Reading a two-helix interface on a nuclear transport factor 2 family protein

The starting design is a 68-residue minibinder. Its target is a nuclear transport factor 2 family protein from unclassified Streptomyces, and the sequence shown may be one domain of it. Structures and outcomes alike are computed, not measured: a model judges each predicted interface, and whether any design really binds is unknown.

Target sequence: MNPSEPWPKRVSVEHVYLSYAYLNARDYDAFASLLDEDVTLRESDGTAAFGRAAVTAAEECRRFTYVIEDLWGSAEKMVVTGIRRRPEDPCTAVDFAAIFNLSKCGLISSCRTYVAPVSADEEARGGARKET
Starting design: MSEAEEERLLSRTYMEIARRQAERNPDAAEHRLGFLERNFPDFTPATQEEMRPLIAEVKRLIAEARRR

Here is the predicted structure of the unmutated complex.
Amino acid sequence: MNPSEPWPKRVSVEHVYLSYAYLNARDYDAFASLLDEDVTLRESDGTAAFGRAAVTAAEECRRFTYVIEDLWGSAEKMVVTGIRRRPEDPCTAVDFAAIFNLSKCGLISSCRTYVAPVSADEEARGGARKET
Amino acid sequence: MSEAEEERLLSRTYMEIARRQAERNPDAAEHRLGFLERNFPDFTPATQEEMRPLIAEVKRLIAEARRR
């Protein structure tokens, strides 16, 4: 099968994957390069950051590690699901879903992230979590 | 804006990021370059024409950064 996604969507997919790859690698300069100047970030805990520098600083302070499980959408709007944790404590792992808006240039213009606790079955198999 | 013009402008912006990264982060620039090069055959001739010199420039900058 040779059909390929339109180029704008391929760029948006790549930039969303790279955003998490750069965060995982702690390459905040490269991460910032994917952000629109007026980017907004909204988190499940109610925090928000506005602007490339503030969003980058917020991610640097939080230092989560991400594993992407699924990604779909359009060139201008992408949804990601996966696992998010702090690197020093695997017991902090949660399911996440993130909704991205991207500009015509493929830069991230907004990201809103939602989290949910992992299931009891996953907790029992994957490590010591205090709740399900 | 036409689909072909959008493709060309988006590709230009994409490679401009790679060019800015080449000196400070040649590995990140190389990754970006590789992604664009894998997609190059699917571009219109206008996009290919514009991208060829940008590809060459980014490759030169990466090589220069790595010689340090």

In the predicted complex, the binder lays its first two helices against the target's helical stretch from Trp7 to His15. From helix 1, Leu10 covers the target's Trp7, Pro8, Val11 and Cys105, while Arg24 pairs with Asp29. From helix 2, Phe35 sits against Trp7, Arg10 and Glu14, and Asp42 forms a salt bridge with Arg10. Phe43, in the loop that follows, also rests on Trp7. This is the first working design; a candidate replaces it only when it is predicted to be better.

1. Binder Asn39, on helix 2, becomes histidine: p.Asn39His. Does an aromatic ring serve better than a small amide here?
Result: The swap is computed to be favorable, by a plain margin, and it is carried forward. Asn39 touches the target's Trp7 and hydrogen-bonds to Arg10; His39 keeps both and also lies against Arg10. Binder Glu7 loses its contact with Trp7, and Asp42 its salt bridge with Arg10. The broader aromatic surface probably outweighs these losses.

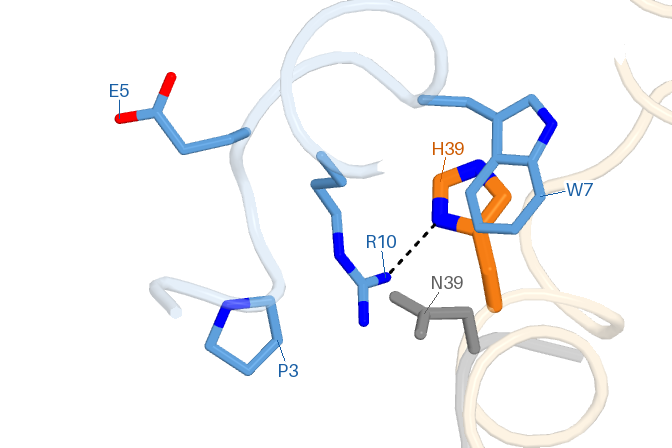
Close-up of p.Asn39His, with the old side chain gray, the new one orange and the target's residues blue, including Trp7 and Arg10. The close-ups each come from a single predicted structure, whose polar contacts are dashed; a bond that most other predictions lack is treated as absent in the text.

2. Phe35, also on helix 2, becomes tryptophan: p.Phe35Trp. Is a larger aromatic side chain an improvement?
Result: This candidate comes out far behind in the prediction, so the working design keeps Phe35. Trp35 holds the target's Trp7, Arg10 and Glu14, and adds Val11 and a hydrogen bond to Glu14. Yet binder Leu10 and Tyr14 lose Val11, and Thr13 loses Cys105. The extra bulk may cost the neighbors more than it earns.

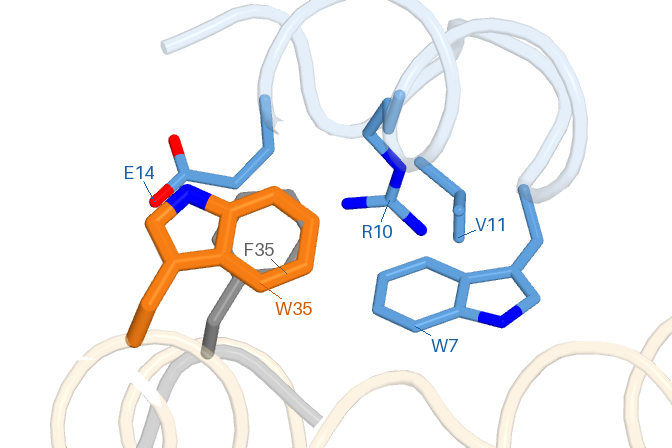
Close-up of p.Phe35Trp with the target's Trp7, Arg10, Val11 and Glu14.

3. Glu6, near the start of helix 1, becomes glutamine: p.Glu6Gln. What happens when its negative charge goes but its size stays?
Result: The prediction is essentially neutral, and the swap is not kept. Glu6 only grazes the target's Lys104; Gln6 grazes Lys104 and Pro8, and binder Leu9 gains Cys105. With so light a contact, the charge probably matters little here.

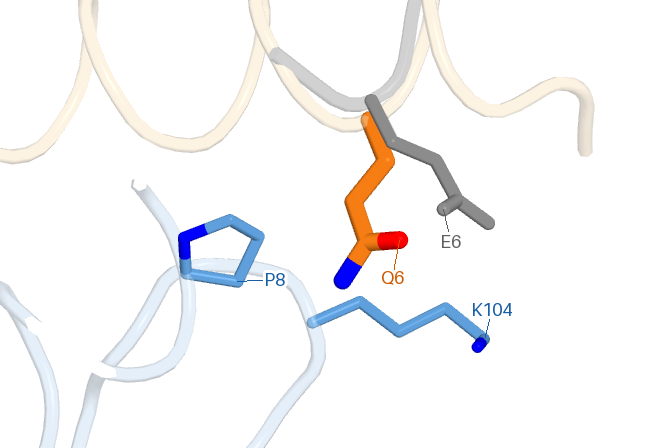
Close-up of p.Glu6Gln with the target's Pro8 and Lys104.

4. Leu10, on helix 1, becomes phenylalanine: p.Leu10Phe. Can this position use a bulky ring?
Result: The swap is computed to be strongly unfavorable, and Leu10 stays. Phe10 keeps the target's Pro8, Val11 and Cys105 and reaches Lys104 and Gly106, but gives up Trp7. Binder His31 also loses its hydrogen bond to Glu14. The ring is probably too large for the space leucine fills.

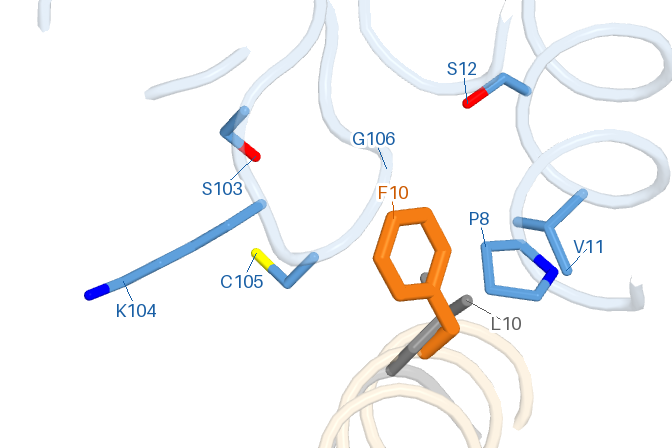
Close-up of p.Leu10Phe with the target's Pro8, Val11, Lys104, Cys105 and Gly106.

5. Glu6 becomes proline: p.Glu6Pro. Does the helix tolerate this residue?
Result: The candidate comes out plainly behind in the prediction and is set aside. The light touch on the target's Lys104 disappears, although binder Leu9 gains Cys105. Proline fits poorly within a helix, which is a likelier reason than the missing charge, since glutamine is predicted to cost nothing here.

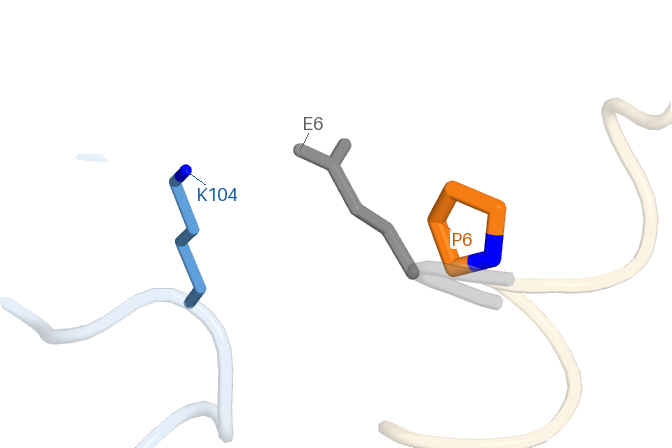
Close-up of p.Glu6Pro with the target's Lys104.

6. Arg32, on helix 2, becomes glutamine: p.Arg32Gln. Is a positive charge worth having at this position?
Result: The swap comes out plainly ahead in the prediction and joins p.Asn39His in the working design. Arg32 contacts the target's His15 and hydrogen-bonds to it; Gln32 merely brushes Leu18. Elsewhere, binder Leu9 gains Cys105, Tyr14 gains Trp7, and the Thr13 side chain hydrogen-bonds to the Cys105 backbone. Leu10 and Phe35 lose Trp7, and His31 loses its bond to Glu14. The benefit seems to come from the neighbors rather than from residue 32 itself.

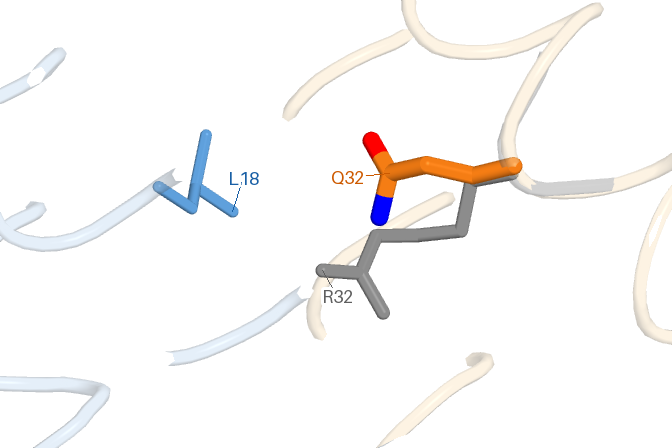
Close-up of p.Arg32Gln, the old binder laid onto the new pose, with the target's Leu18.

7. p.Glu6Gln returns, now in the updated working design. Does the new setting change the answer?
Result: It is again computed to be about neutral, and Glu6 stays. This time Glu6 has a salt bridge with the target's Lys104 to lose. Gln6 still rests on Lys104, and binder Met1 and Leu10 reach it too, which may make up for the missing charge pair.

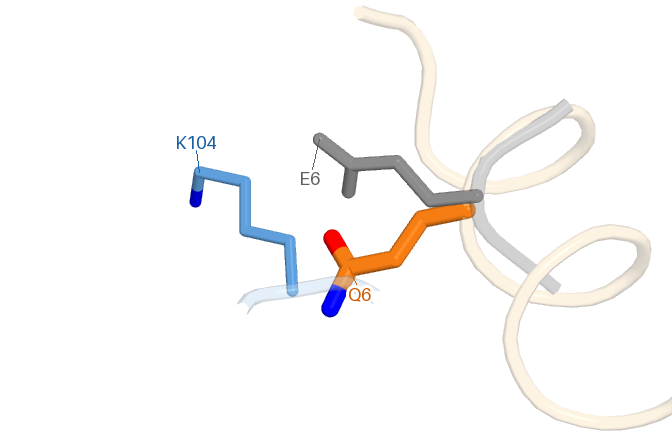
Close-up of p.Glu6Gln in the updated design, with the target's Lys104.

8. Leu10 becomes isoleucine: p.Leu10Ile. Does the same number of carbons, branched differently, do the same job?
Result: The swap is computed to be strongly unfavorable, and Leu10 remains. Ile10 keeps the target's Pro8, Val11 and Cys105 and even gains Trp7, but the binder shifts. Glu6 loses its salt bridge with Lys104, and Thr13 its hydrogen bond to the Cys105 backbone. Side-chain shape, not just greasiness, appears to matter.

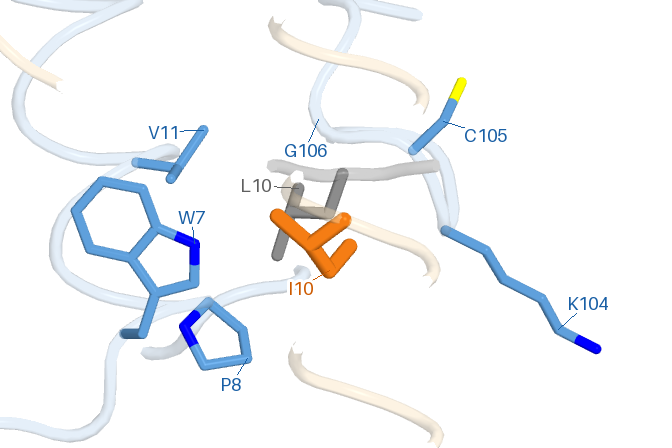
Close-up of p.Leu10Ile with the target's Trp7, Pro8, Val11, Lys104, Cys105 and Gly106.

9. Asp42, at the end of helix 2, becomes asparagine: p.Asp42Asn. Does a negative charge matter here?
Result: The candidate comes out far behind in the prediction, so Asp42 is kept. Neither residue holds a steady contact with the target in these models. Binder Thr13 loses its bond to the Cys105 backbone, Tyr14 loses Val11, and Gln21 loses a hydrogen bond to Tyr22, while Phe35 gains Trp7. The contacts do not explain so large a drop at residue 42 itself.

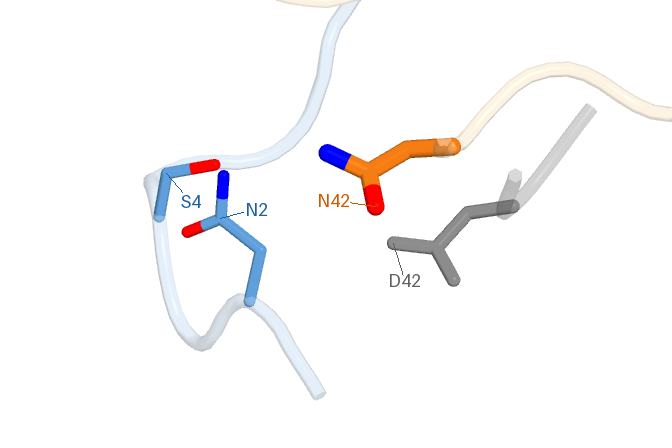
Close-up of p.Asp42Asn with the target's Asn2 and Ser4.

10. Leu10 becomes tryptophan: p.Leu10Trp. How does the largest aromatic side chain fare?
Result: It is computed to be strongly unfavorable, and leucine stays. The model no longer settles on a reliable placement for the binder, so there are no new contacts to compare with leucine's hold on the target's Pro8, Val11 and Cys105. Excess size is the likely problem.

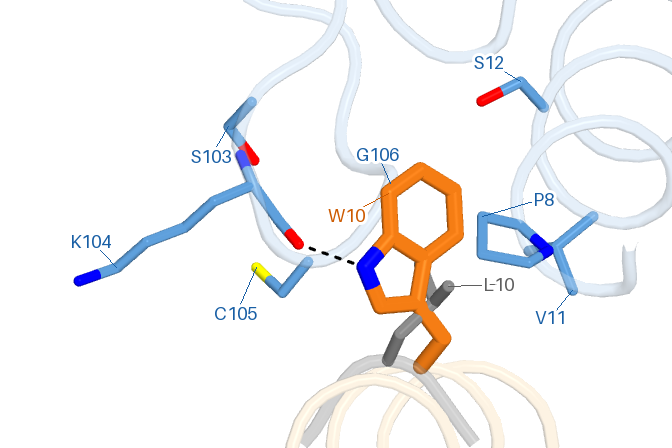
Close-up of p.Leu10Trp with the target's Pro8, Val11, Lys104, Cys105 and Gly106.

11. Leu9, on helix 1, becomes histidine: p.Leu9His. Can a polar ring replace a greasy side chain?
Result: The swap comes out far behind in the prediction, and Leu9 stays. Leucine sits against the target's Cys105; His9 only skims it. The binder shifts, costing Glu6 its contacts with Lys104 and Thr13 its bond to the Cys105 backbone, though Leu10 gains Trp7. The added polarity probably suits this contact poorly.

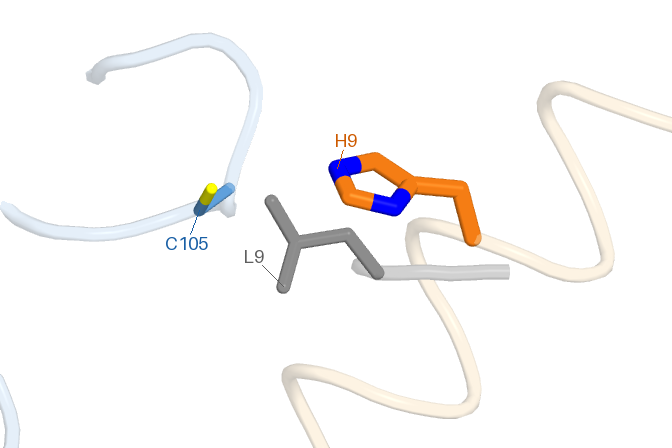
Close-up of p.Leu9His with the target's Cys105.

12. Phe43, in the loop after helix 2, becomes threonine: p.Phe43Thr. Is the aromatic ring needed?
Result: The candidate is computed to be strongly unfavorable, and Phe43 is retained. Phe43 lies against the target's Trp7; with threonine, the predicted binding position is no longer dependable. Losing a large aromatic surface beside Trp7 is a reasonable explanation.

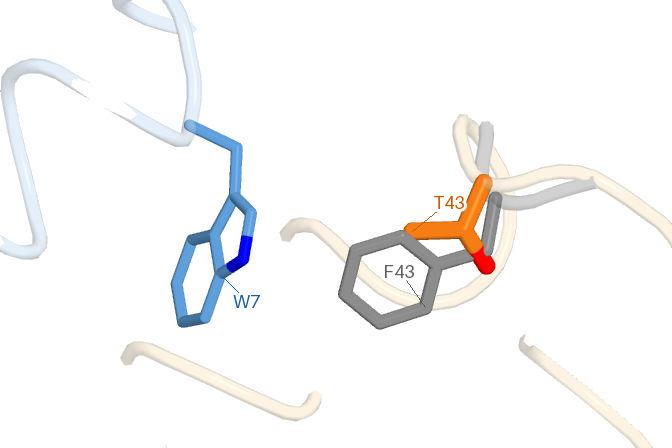
Close-up of p.Phe43Thr, the variant laid onto the earlier design's pose, with the target's Trp7.

13. Tyr14, on helix 1, becomes valine: p.Tyr14Val. What follows from trading a large ring for a small greasy side chain?
Result: The swap is computed to be favorable, by a plain margin, and enters the working design. Tyr14 touches the target's Trp7, Val11 and Glu14; Val14 keeps only Val11. The binder shifts: Glu7 and Leu10 gain Trp7, and Glu6 trades Lys104 for Pro8. Ile17 loses Leu34. The smaller side chain may let its neighbors sit closer to Trp7.

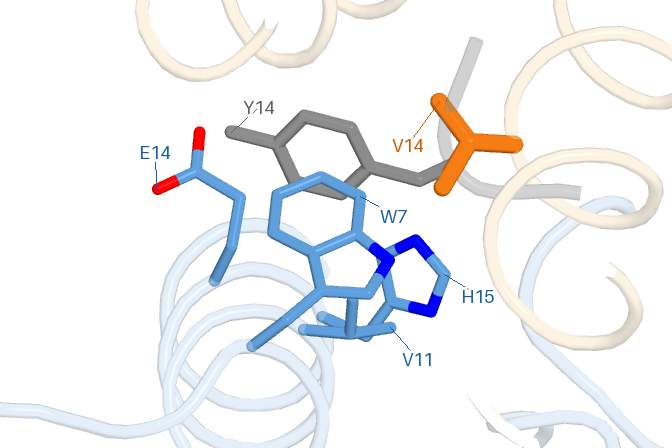
Close-up of p.Tyr14Val with the target's Trp7, Val11, Glu14 and His15.

14. Gln32 becomes lysine: p.Gln32Lys. Does a positive charge help in the current setting?
Result: This comes out far behind in the prediction, and Gln32 stays. In the working design, Gln32 hydrogen-bonds to the target's His15; with Lys32 the model finds no trustworthy arrangement. A positive charge may be unwelcome here, in line with arginine's weaker showing against glutamine.

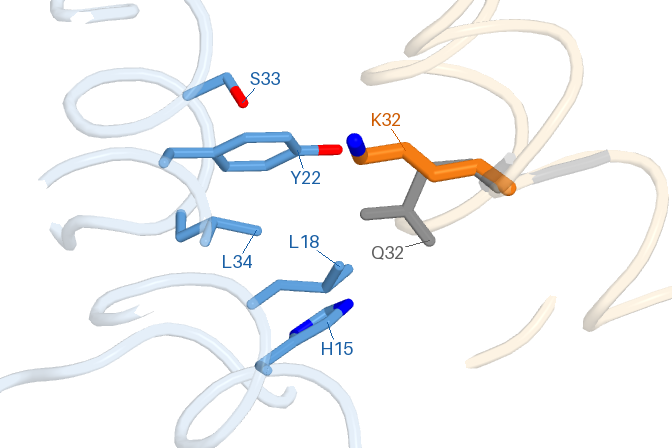
Close-up of p.Gln32Lys, the variant laid onto the earlier design's pose, with the target's His15, Leu18, Tyr22, Ser33 and Leu34.

15. Gln32 becomes aspartate: p.Gln32Asp. Would a negative charge be better?
Result: The swap is computed to be strongly unfavorable, and glutamine stays again. The hydrogen bond to the target's His15 is gone, and Asp32 lies near Glu14, where two negative charges likely repel. Binder Glu7 also loses Trp7, and Gln21 exchanges Ser33 for Ala30.

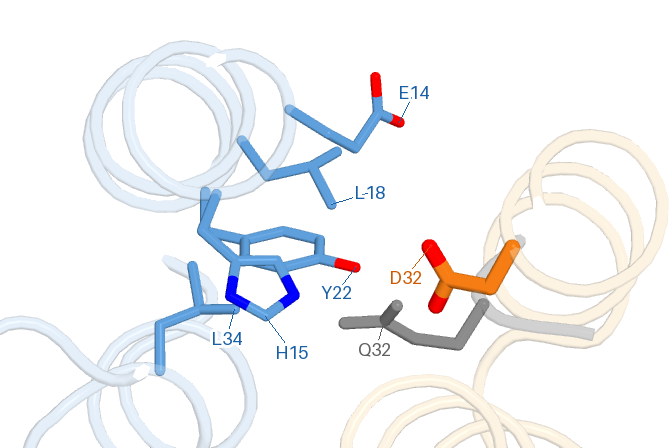
Close-up of p.Gln32Asp with the target's Glu14, His15, Leu18, Tyr22 and Leu34.

16. Leu9 becomes proline: p.Leu9Pro. Can helix 1 accept it at this point?
Result: The candidate comes out far behind in the prediction and is dropped. Leu9 rests on the target's Lys104 and Cys105, but the proline variant yields no reliable pose. Proline probably disturbs the helix while also removing leucine's larger greasy surface.

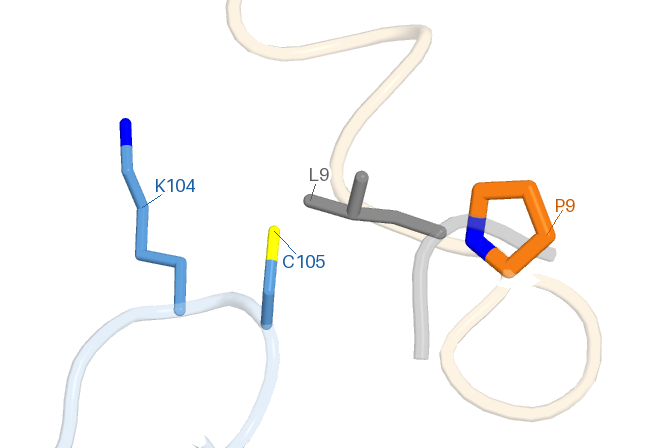
Close-up of p.Leu9Pro with the target's Lys104 and Cys105.

17. Val14 becomes arginine: p.Val14Arg. Do greater reach and a positive charge pay off?
Result: The swap is computed to be strongly unfavorable, and Val14 stays. Arg14 gains contacts with the target's Trp7 and His15, including a hydrogen bond to His15, and keeps Val11. Binder Thr13 loses its bond to the Cys105 backbone. More contacts do not mean a better prediction; a long charged side chain may simply suit this spot poorly.

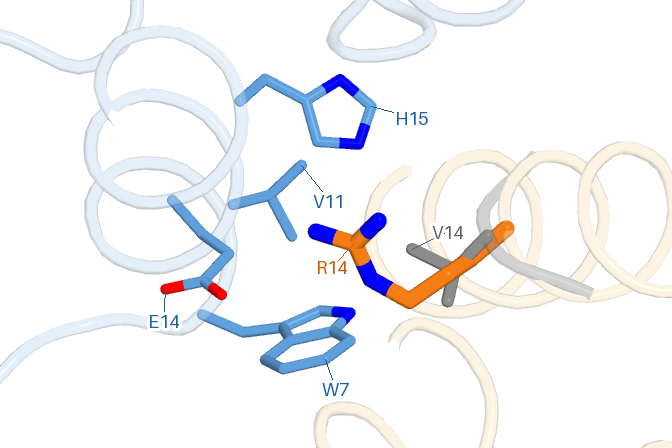
Close-up of p.Val14Arg with the target's Trp7, Val11, Glu14 and His15.

The best design overall carries p.Asn39His, p.Arg32Gln and p.Tyr14Val, and is predicted to be far better than the starting design.

Final design: MSEAEEERLLSRTVMEIARRQAERNPDAAEHQLGFLERHFPDFTPATQEEMRPLIAEVKRLIAEARRR

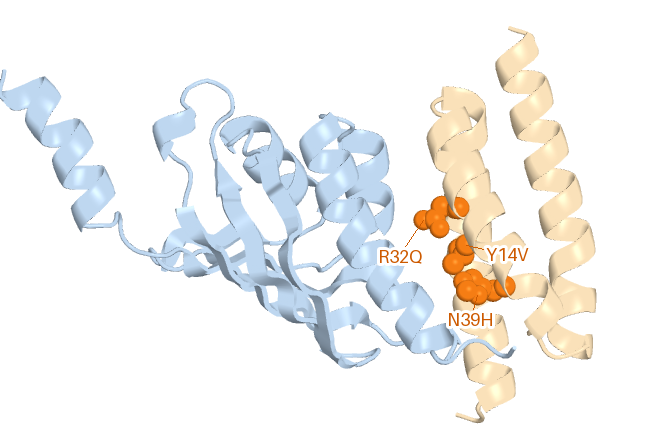
The whole final complex, with the target pale blue, the binder pale orange, and the side chains that differ from the start shown as orange spheres.

What this target wants from a binder, as far as the predictions show, is a well-fitted greasy and aromatic surface around its Trp7, Val11 and Cys105. On helix 1, they favor leucine at binder position 10 over phenylalanine, isoleucine and tryptophan, and leucine at position 9 over histidine and proline. Position 14 favors small, greasy valine over tyrosine or arginine.

Around the target's Trp7, the predictions favor phenylalanine at position 35 over tryptophan, phenylalanine at 43 over threonine, and histidine at 39 over asparagine. Position 32, beside the target's Glu14 and His15, favors neutral, polar glutamine over arginine, lysine and aspartate. Aspartate at 42 is favored over asparagine, for reasons the contacts leave unclear. Position 6 is more forgiving: glutamate and glutamine score alike, but proline does worse.

What the predictions advise against is oversized rings at positions 10 and 35, charge at 32, and proline at either helix 1 position where it is tried. They also warn against counting contacts alone, since several disfavored swaps gain them.